# Nanobody variants against a thioredoxin family protein

The target is a thioredoxin family protein from a Chloroflexota bacterium.

Target sequence: MEQHMIELQILSTPDCPPCEIAMRIAQKLQGEFPDLSIEKIDMIEHPEVSVQYRIFSAPGVVINGKLEFVGAPKEKQLREKLRQIVTSAGA

Starting nanobody, numbered sequentially along the chain: EVQLVESGGGLVQPGGSLRLSCVGSGRFTSSDYLGWYRQAPGQEPEFLARIDSSGTIKYADSVKGRFTISRDLAKSTVYLQMDYLKPEDTAVYYCNAFFTRSFRIAWGQGTQVTVSS

Predicted starting complex, target first:
């Protein structure tokens, strides 16, 4: 039996209020999506990530290896995306 | 949008020196992060040096004592002085900037450094 996991990465920098907003929204949605895992990646320490995802501003929201948002998403936008992913993965 | 252009790369003998320059099309401020990275073929990018938002400088252990990062905010330029160069320093060298006011990241296109006799 394969375990389904939604891996969400916040591509962030130090001193970034919109990065903190994105993190808080994702953490809030963990209550609705029990398989949601959240990781913060500091683009100052890992700048190759900006080239990998072709992102040139913080934050970036990567879900299961795909850049889904640039900038802090609205809560509704992120919830809708996560619902789409759950539907596609589990049917 | 700020663009970064590296220059100063080239062919140098082991033990030699090079000074890399990275010029921004826009102004750097004292709170911006400015750094240098390199990538050799088939390897992951390697951090070399960074000036952070407080002006604190960090070096990778592999280059500490041989490389020196500096900046000239009036000229929108960041520098990497490289001394006692070795064949393992051969790589494409990139400058990088993170603009703390706009949360934007810029990379240069890179400059080739080749250390060979």
């Amino acid at each position: 039996m394969e375990q389904h996991m939604i891996e969400l990465q916040i591509l962030s920098t130090p001193d970034c209020p919109p990065c903190e907003i994105a993190m808080r929204i994702a953490q809030k949605l963990q209550g609705e999506f029990p398989d949601l895992s959240i990781e913060k990646i500091d683009m100052i320490e890992h700048p190759e990530v900006s080239v990998q995802y072709r992102i040139f501003s913080a934050p970036g929201v990567v879900i299961n290896g795909k850049l889904e948002f640039v900038g802090a998403p609205k809560e509704k936008q992120l919830r809708e995306k996560l619902r789409q992913i759950v539907t596609s993965a589990g049917a | 949008e700020v663009q970064l252009v590296e220059s100063g790369g080239g062919l140098v003998q082991p033990g030699g020196s090079l000074r890399l320059s990275c010029v921004g099309s826009g102004r750097f401020t004292s709170s911006d992060y400015l750094g240098w990275y390199r990538q050799a073929p088939g390897q992951e990018p390697e951090f070399l040096a960074r000036i952070d938002s407080s002006g604190t400088i960090k070096y990778a252990d592999s280059v500490k004592g041989r490389f020196t990062i500096s900046r000239d905010l009036a000229k929108s330029t960041v520098y990497l002085q490289m001394d006692y160069l070795k064949p393992e320093d051969t790589a494409v060298y990139y400058c990088n900037a993170f603009f703390t006011r706009s949360f934007r990241i810029a990379w240069g296109q890179g400059t080739q450094v080749t250390v060979s006799s």

None of these binders has been made or assayed; all structures and binding effects are predictions.

1. Binder changes F103->H/R104->M, both in CDR3, are predicted to be tolerated. H103 keeps the main-chain hydrogen bond to target A58 and still lies against target C16, but gives up the phenyl ring's packing on target P17, P18 and A58. M104 gains contact with target S57, while binder Y37 loses its bond to the target I44 backbone. Gains and losses may offset each other. The starting design is retained.

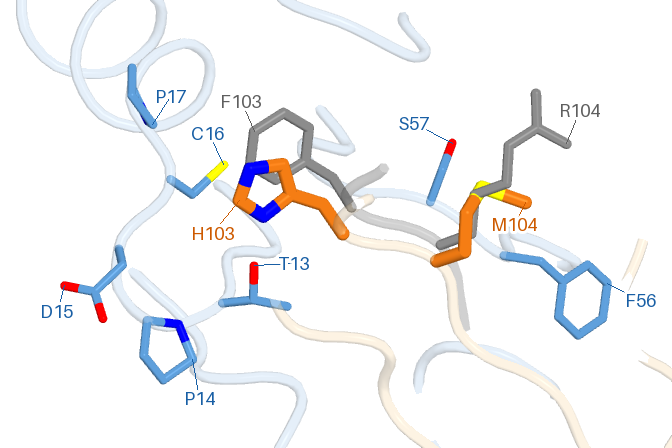
F103->H/R104->M near target C16, P17, F56 and S57, with old side chains gray, new ones orange and target residues blue. These views use one predicted model apiece and draw its polar contacts as dashes; a bond that most other predictions lack is treated as absent in the text.

2. With Y33->F/R104->T, predicted affinity is essentially unchanged. In CDR1, F33 keeps the tyrosine's contact with target I44 and adds target P14, while T104 settles against target S57. Binder R50 loses its hydrogen bond to the target I44 backbone, and binder I105 stops packing against target F56. Neither change is kept.

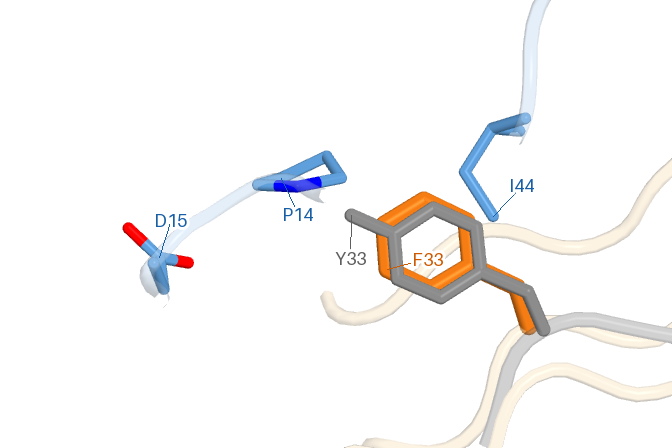
Y33->F beside target P14, D15 and I44.

3. R50->H/F103->M is predicted to be damaging. The variant cannot be placed reliably, so only the old contacts offer clues. In CDR2, R50 forms a salt bridge with target E45 and a hydrogen bond to the target I44 backbone, which a shorter, mostly neutral histidine may not reproduce. Methionine also removes the ring covering target C16, P17 and P18. Either change could be responsible.

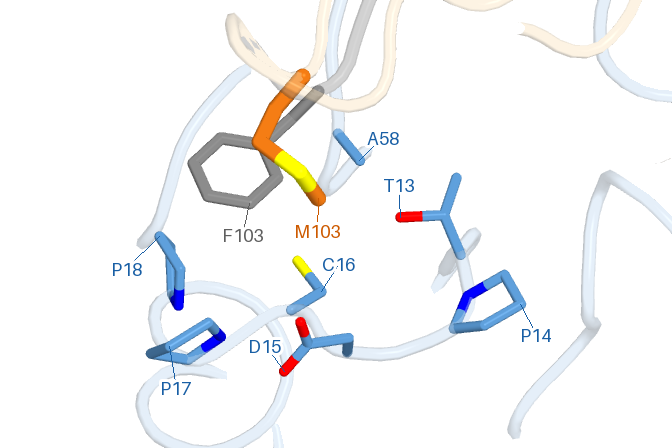
F103->M with target C16, P17, P18 and A58.

4. I105->L, in CDR3, is about level with the start by the score. Leucine, like isoleucine, rests against target M43 and F56 and keeps the main-chain bond to F56, suggesting that this hydrophobic patch accepts either shape. Binder Y33 and S53 gain hydrogen bonds to target D15, while binder R50 loses its bond to target I44. I105 stays.

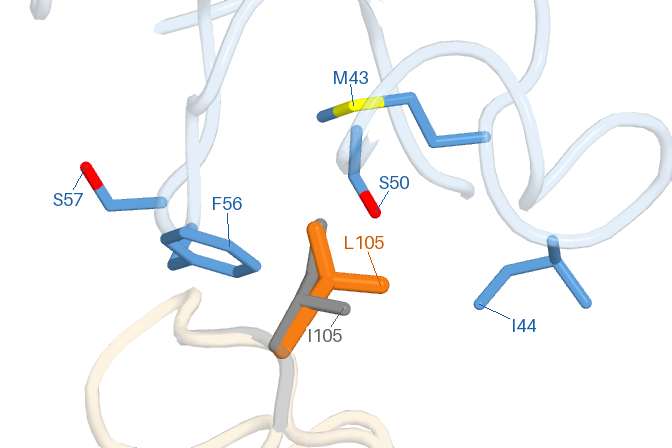
I105->L next to target M43 and F56.

5. R104->W/I105->V is predicted to destabilize the complex severely. No dependable binding geometry emerges. Originally R104 only grazes target F56 and S57, whereas I105 sits against target M43 and F56. Valine may be too short for that patch, or the bulky tryptophan may disturb the loop; this variant cannot separate the two.

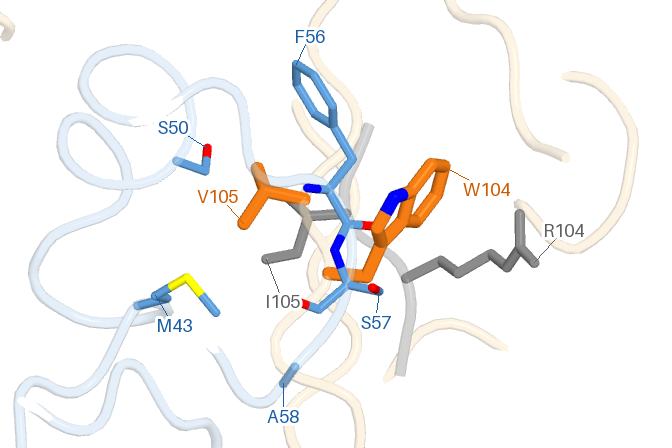
R104->W/I105->V overlaid on the earlier design's pose, with target M43, F56 and S57.

6. Predicted affinity falls with F98->P, in CDR3. The binding position becomes uncertain. Proline removes the ring that lies against target T13 and I44, and it also restricts the backbone and lacks an amide hydrogen. Lost packing and an altered loop shape are both plausible causes.

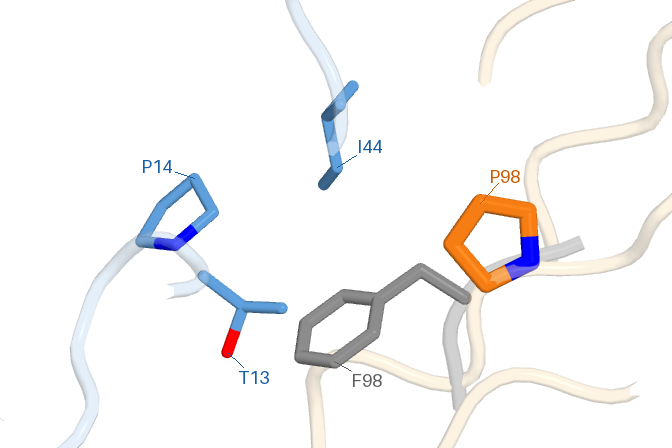
F98->P near target T13, P14 and I44.

7. T29->Y/S54->D is predicted to be advantageous. Neither position 29 in CDR1 nor position 54 in CDR2 touches the target consistently, before or after, so the contacts do not explain the gain. An indirect effect on loop shape or charge is possible. Both changes are carried forward in the best design so far.

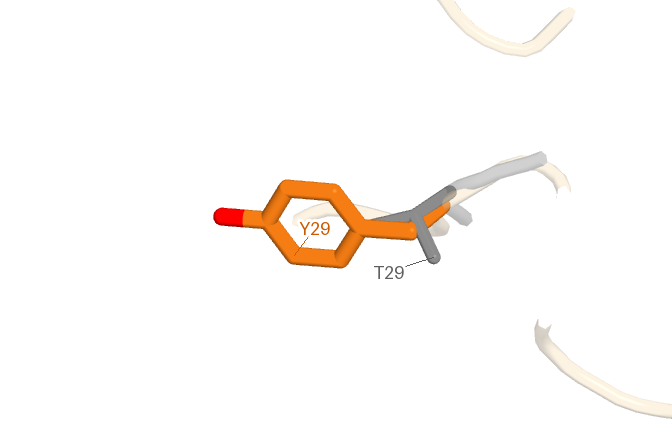
T29->Y, with no target residue near enough to be drawn.

8. Y29->T/F103->S is inferior by the score to the best design so far. The small serine only skims target F56, S57 and A58, losing both the packing on target C16, P17 and P18 and the main-chain bond to A58. That is a likely cost, but reverting position 29, which still makes no steady contact, may contribute too.

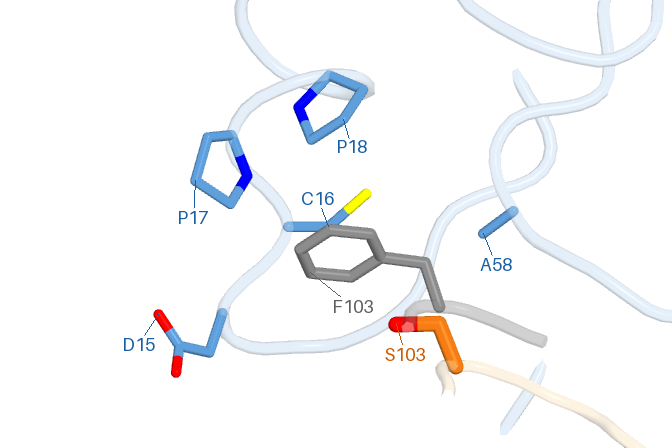
F103->S beside target C16, P17, P18 and A58.

9. The modelled interaction gets much weaker with F98->L/R104->W. The new contacts cannot be assigned with confidence. Leucine may cover target T13 and I44 less well than a flat ring does. W104 also appears in variant 5, which casts suspicion on it, although neither variant tests it alone.

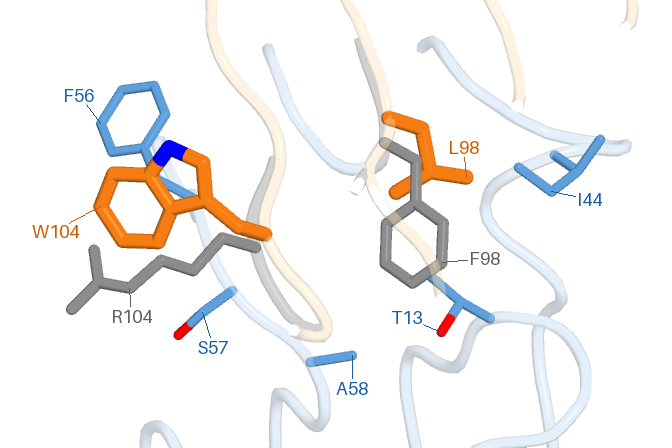
F98->L/R104->W with target T13, I44, F56 and S57.

10. F98->W/R104->G is predicted to destabilize the complex. W98 keeps target T13 and I44 and reaches target M43, position 104 stays marginal, and binder F103 and I105 gain contacts with target S57. These added contacts do not account for the decline. Glycine may loosen CDR3, or the larger indole may fit with some strain.

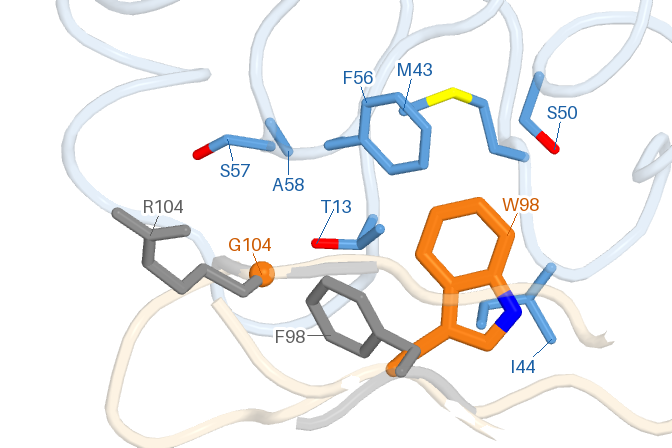
F98->W/R104->G among target T13, M43, I44, F56 and S57.

11. With R50->F/R104->L, predicted affinity falls. F50 still lies against target I44 but cannot donate arginine's hydrogen bond to its backbone, and L104 remains peripheral. In the binder framework, Y37 takes over from W107 against target V51, and F47 meets target P47. Binder F103 adds a backbone bond to target S57. The loss of polar, positively charged side chains may outweigh these gains.

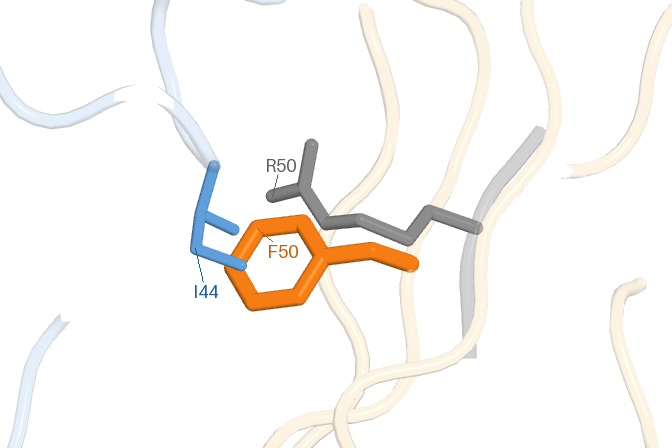
R50->F next to target I44.

12. The modelled interaction gets stronger with F98->Y/F103->Y. Y98 retains the packing on target T13 and I44, extends it to target P14, and hydrogen-bonds to T13 and the P14 backbone. Y103 keeps its predecessor's contacts and adds packing on target A58. Binder Y33 and S53 now bond to target D15, while binder R50 loses its bond to target I44. Tyrosine seems to suit a surface that mixes nonpolar and polar groups, though neither change is isolated. Both are carried forward.

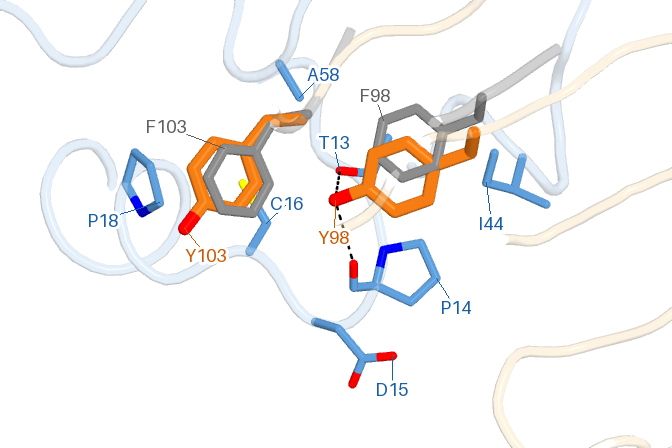
F98->Y/F103->Y with target T13, P14, C16, P18, I44 and A58.

13. N96->M, at the base of CDR3, is superior by the score. Asparagine has no stable contact with the target, methionine only brushes target I44, and binder I105 loses its packing on target F56, so the contacts explain little. A nonpolar side chain may support the loop better. M96 joins the best design so far.

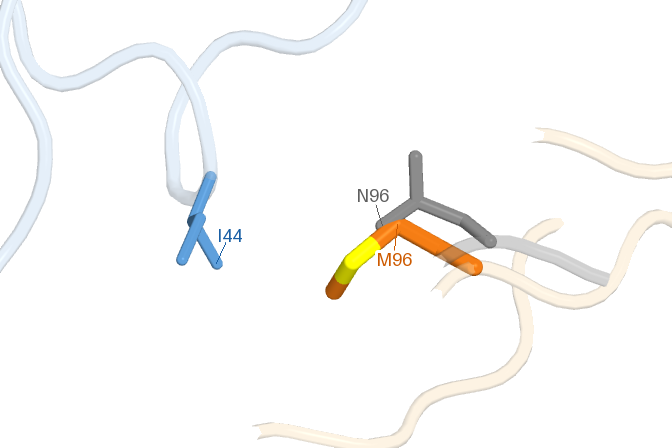
N96->M near target I44.

14. Predicted affinity falls sharply with R50->N/Y98->W. The short, neutral N50 loses the salt bridge to target E45 and scarcely reaches target I44. W98 still bonds to target T13 but loses both the packing and the backbone bond at target P14. Binder Y103 no longer packs against target A58, and contacts shift around binder I105 and W107. Both changes remove polar interactions, so both may contribute.

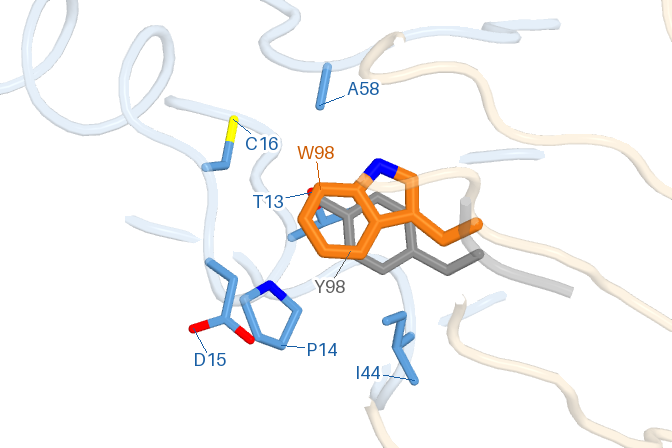
Y98->W beside target T13, P14 and I44.

15. K58->R/Y103->K is predicted to be highly damaging. In CDR2, R58 turns a glancing contact with target E45 into a salt bridge. K103 holds on to target C16 and A58 and bonds to the target D15 backbone, but leaves target P17 and P18. Binder Y33 also loses target I44, and binder P45 loses target P47. The new polar contacts apparently cannot replace an aromatic face against the prolines, though R58 is not tested separately.

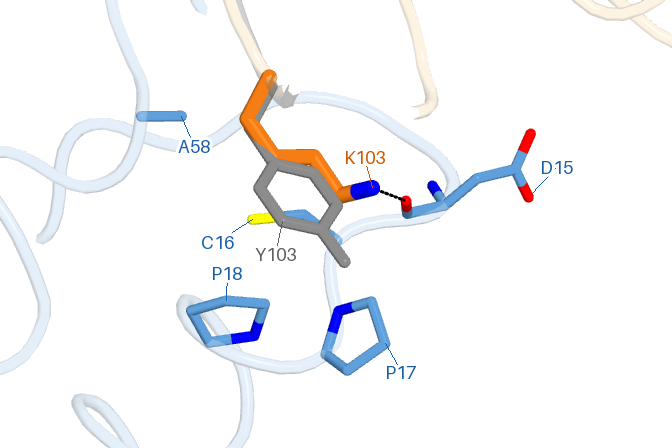
Y103->K with target D15, C16, P17, P18 and A58.

16. Y33->K is far inferior by the score. Lysine still touches target P14 and I44 but loses the tyrosine's packing and hydrogen bond at target D15, and forms no salt bridge in return. Binder S53 also loses its bond to D15, and binder Y98 its packing on P14. Since phenylalanine is tolerated here in variant 2, the ring itself probably matters, perhaps by organizing its neighbours.

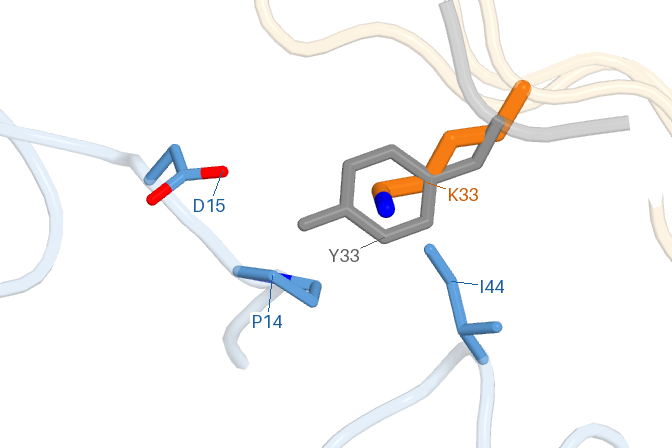
Y33->K near target P14, D15 and I44.

17. R50->N/Y98->E is predicted to destabilize the complex greatly. The modelled placement is too uncertain to interpret. Asparagine removes the charge that pairs with target E45, while glutamate replaces the ring on target T13, P14 and I44 with a carboxylate that is costly to bury. Either could drive the loss.

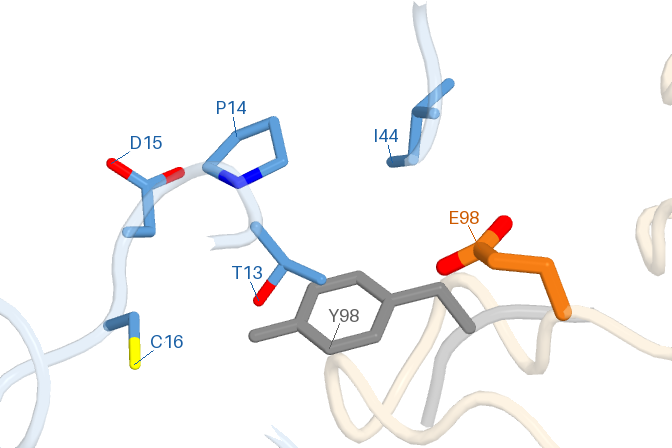
Y98->E with target T13, P14, D15 and I44.

18. With Y98->F/Y103->S, the modelled interaction gets far weaker. F98 loses the hydrogen bonds to target T13 and P14, and S103 gives up target C16, P17, P18 and the main-chain bond to target A58. Binder Y33 and S53 also release target D15. New packing by binder I105 and W107 does not appear to compensate. The result echoes variant 8, although the missing hydroxyl at position 98 may share responsibility.

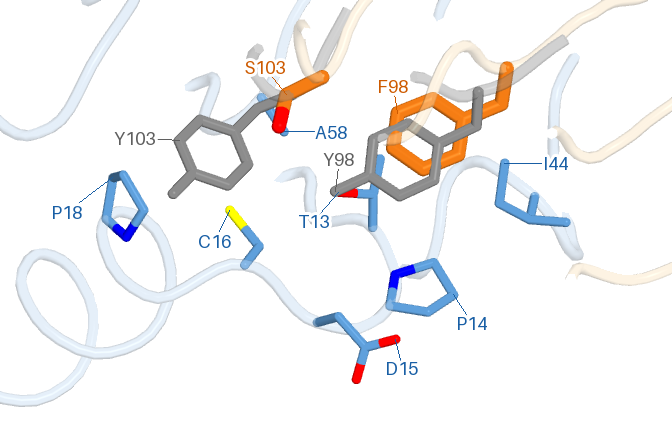
Y98->F/Y103->S among target T13, P14, C16, P18, I44 and A58.

The best design overall is variant 13, which carries T29->Y/S54->D/N96->M/F98->Y/F103->Y and is far superior to the start by the score. Its interface is predicted with confidence.

Final sequence: EVQLVESGGGLVQPGGSLRLSCVGSGRFYSSDYLGWYRQAPGQEPEFLARIDSDGTIKYADSVKGRFTISRDLAKSTVYLQMDYLKPEDTAVYYCMAYFTRSYRIAWGQGTQVTVSS

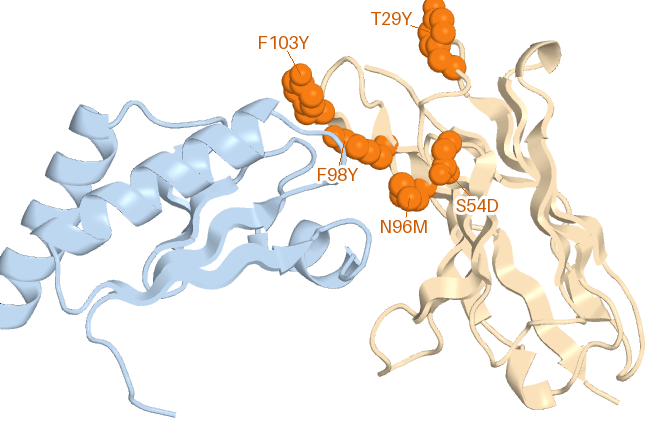
The whole final complex, with the target pale blue, the binder pale orange and side chains that differ from the start as orange spheres.

The predictions favor aromatic side chains at binder positions 33, 98 and 103, along the target stretch from T13 to P18. Y33 packs against and bonds to target D15, Y98 does the same at target T13 and P14, and both touch target I44. Y103 covers target C16, P17 and P18. The backbones of binder residues 103 and 105 pair with target A58 and F56, and position 105 accepts isoleucine or leucine against target M43.

They also favor keeping binder R50 beside target I44 and E45, although its replacements all come with a second change. Framework residues Y37, P45 and W107 surround target P47 but are never varied. Binder M96 and the Y29/D54 pair help for reasons the contacts leave unclear, and position 104 tolerates methionine or threonine in paired changes.

The predictions disfavor lysine at binder position 33 and proline at 98. With less certainty, because the changes are paired, they disfavor leucine, glutamate or tryptophan at 98, serine, lysine or methionine at 103, tryptophan, glycine or leucine at 104, and valine at 105. Extra contacts alone do not reliably raise predicted affinity; the favored pattern keeps the rings in place and adds hydrogen bonds around them.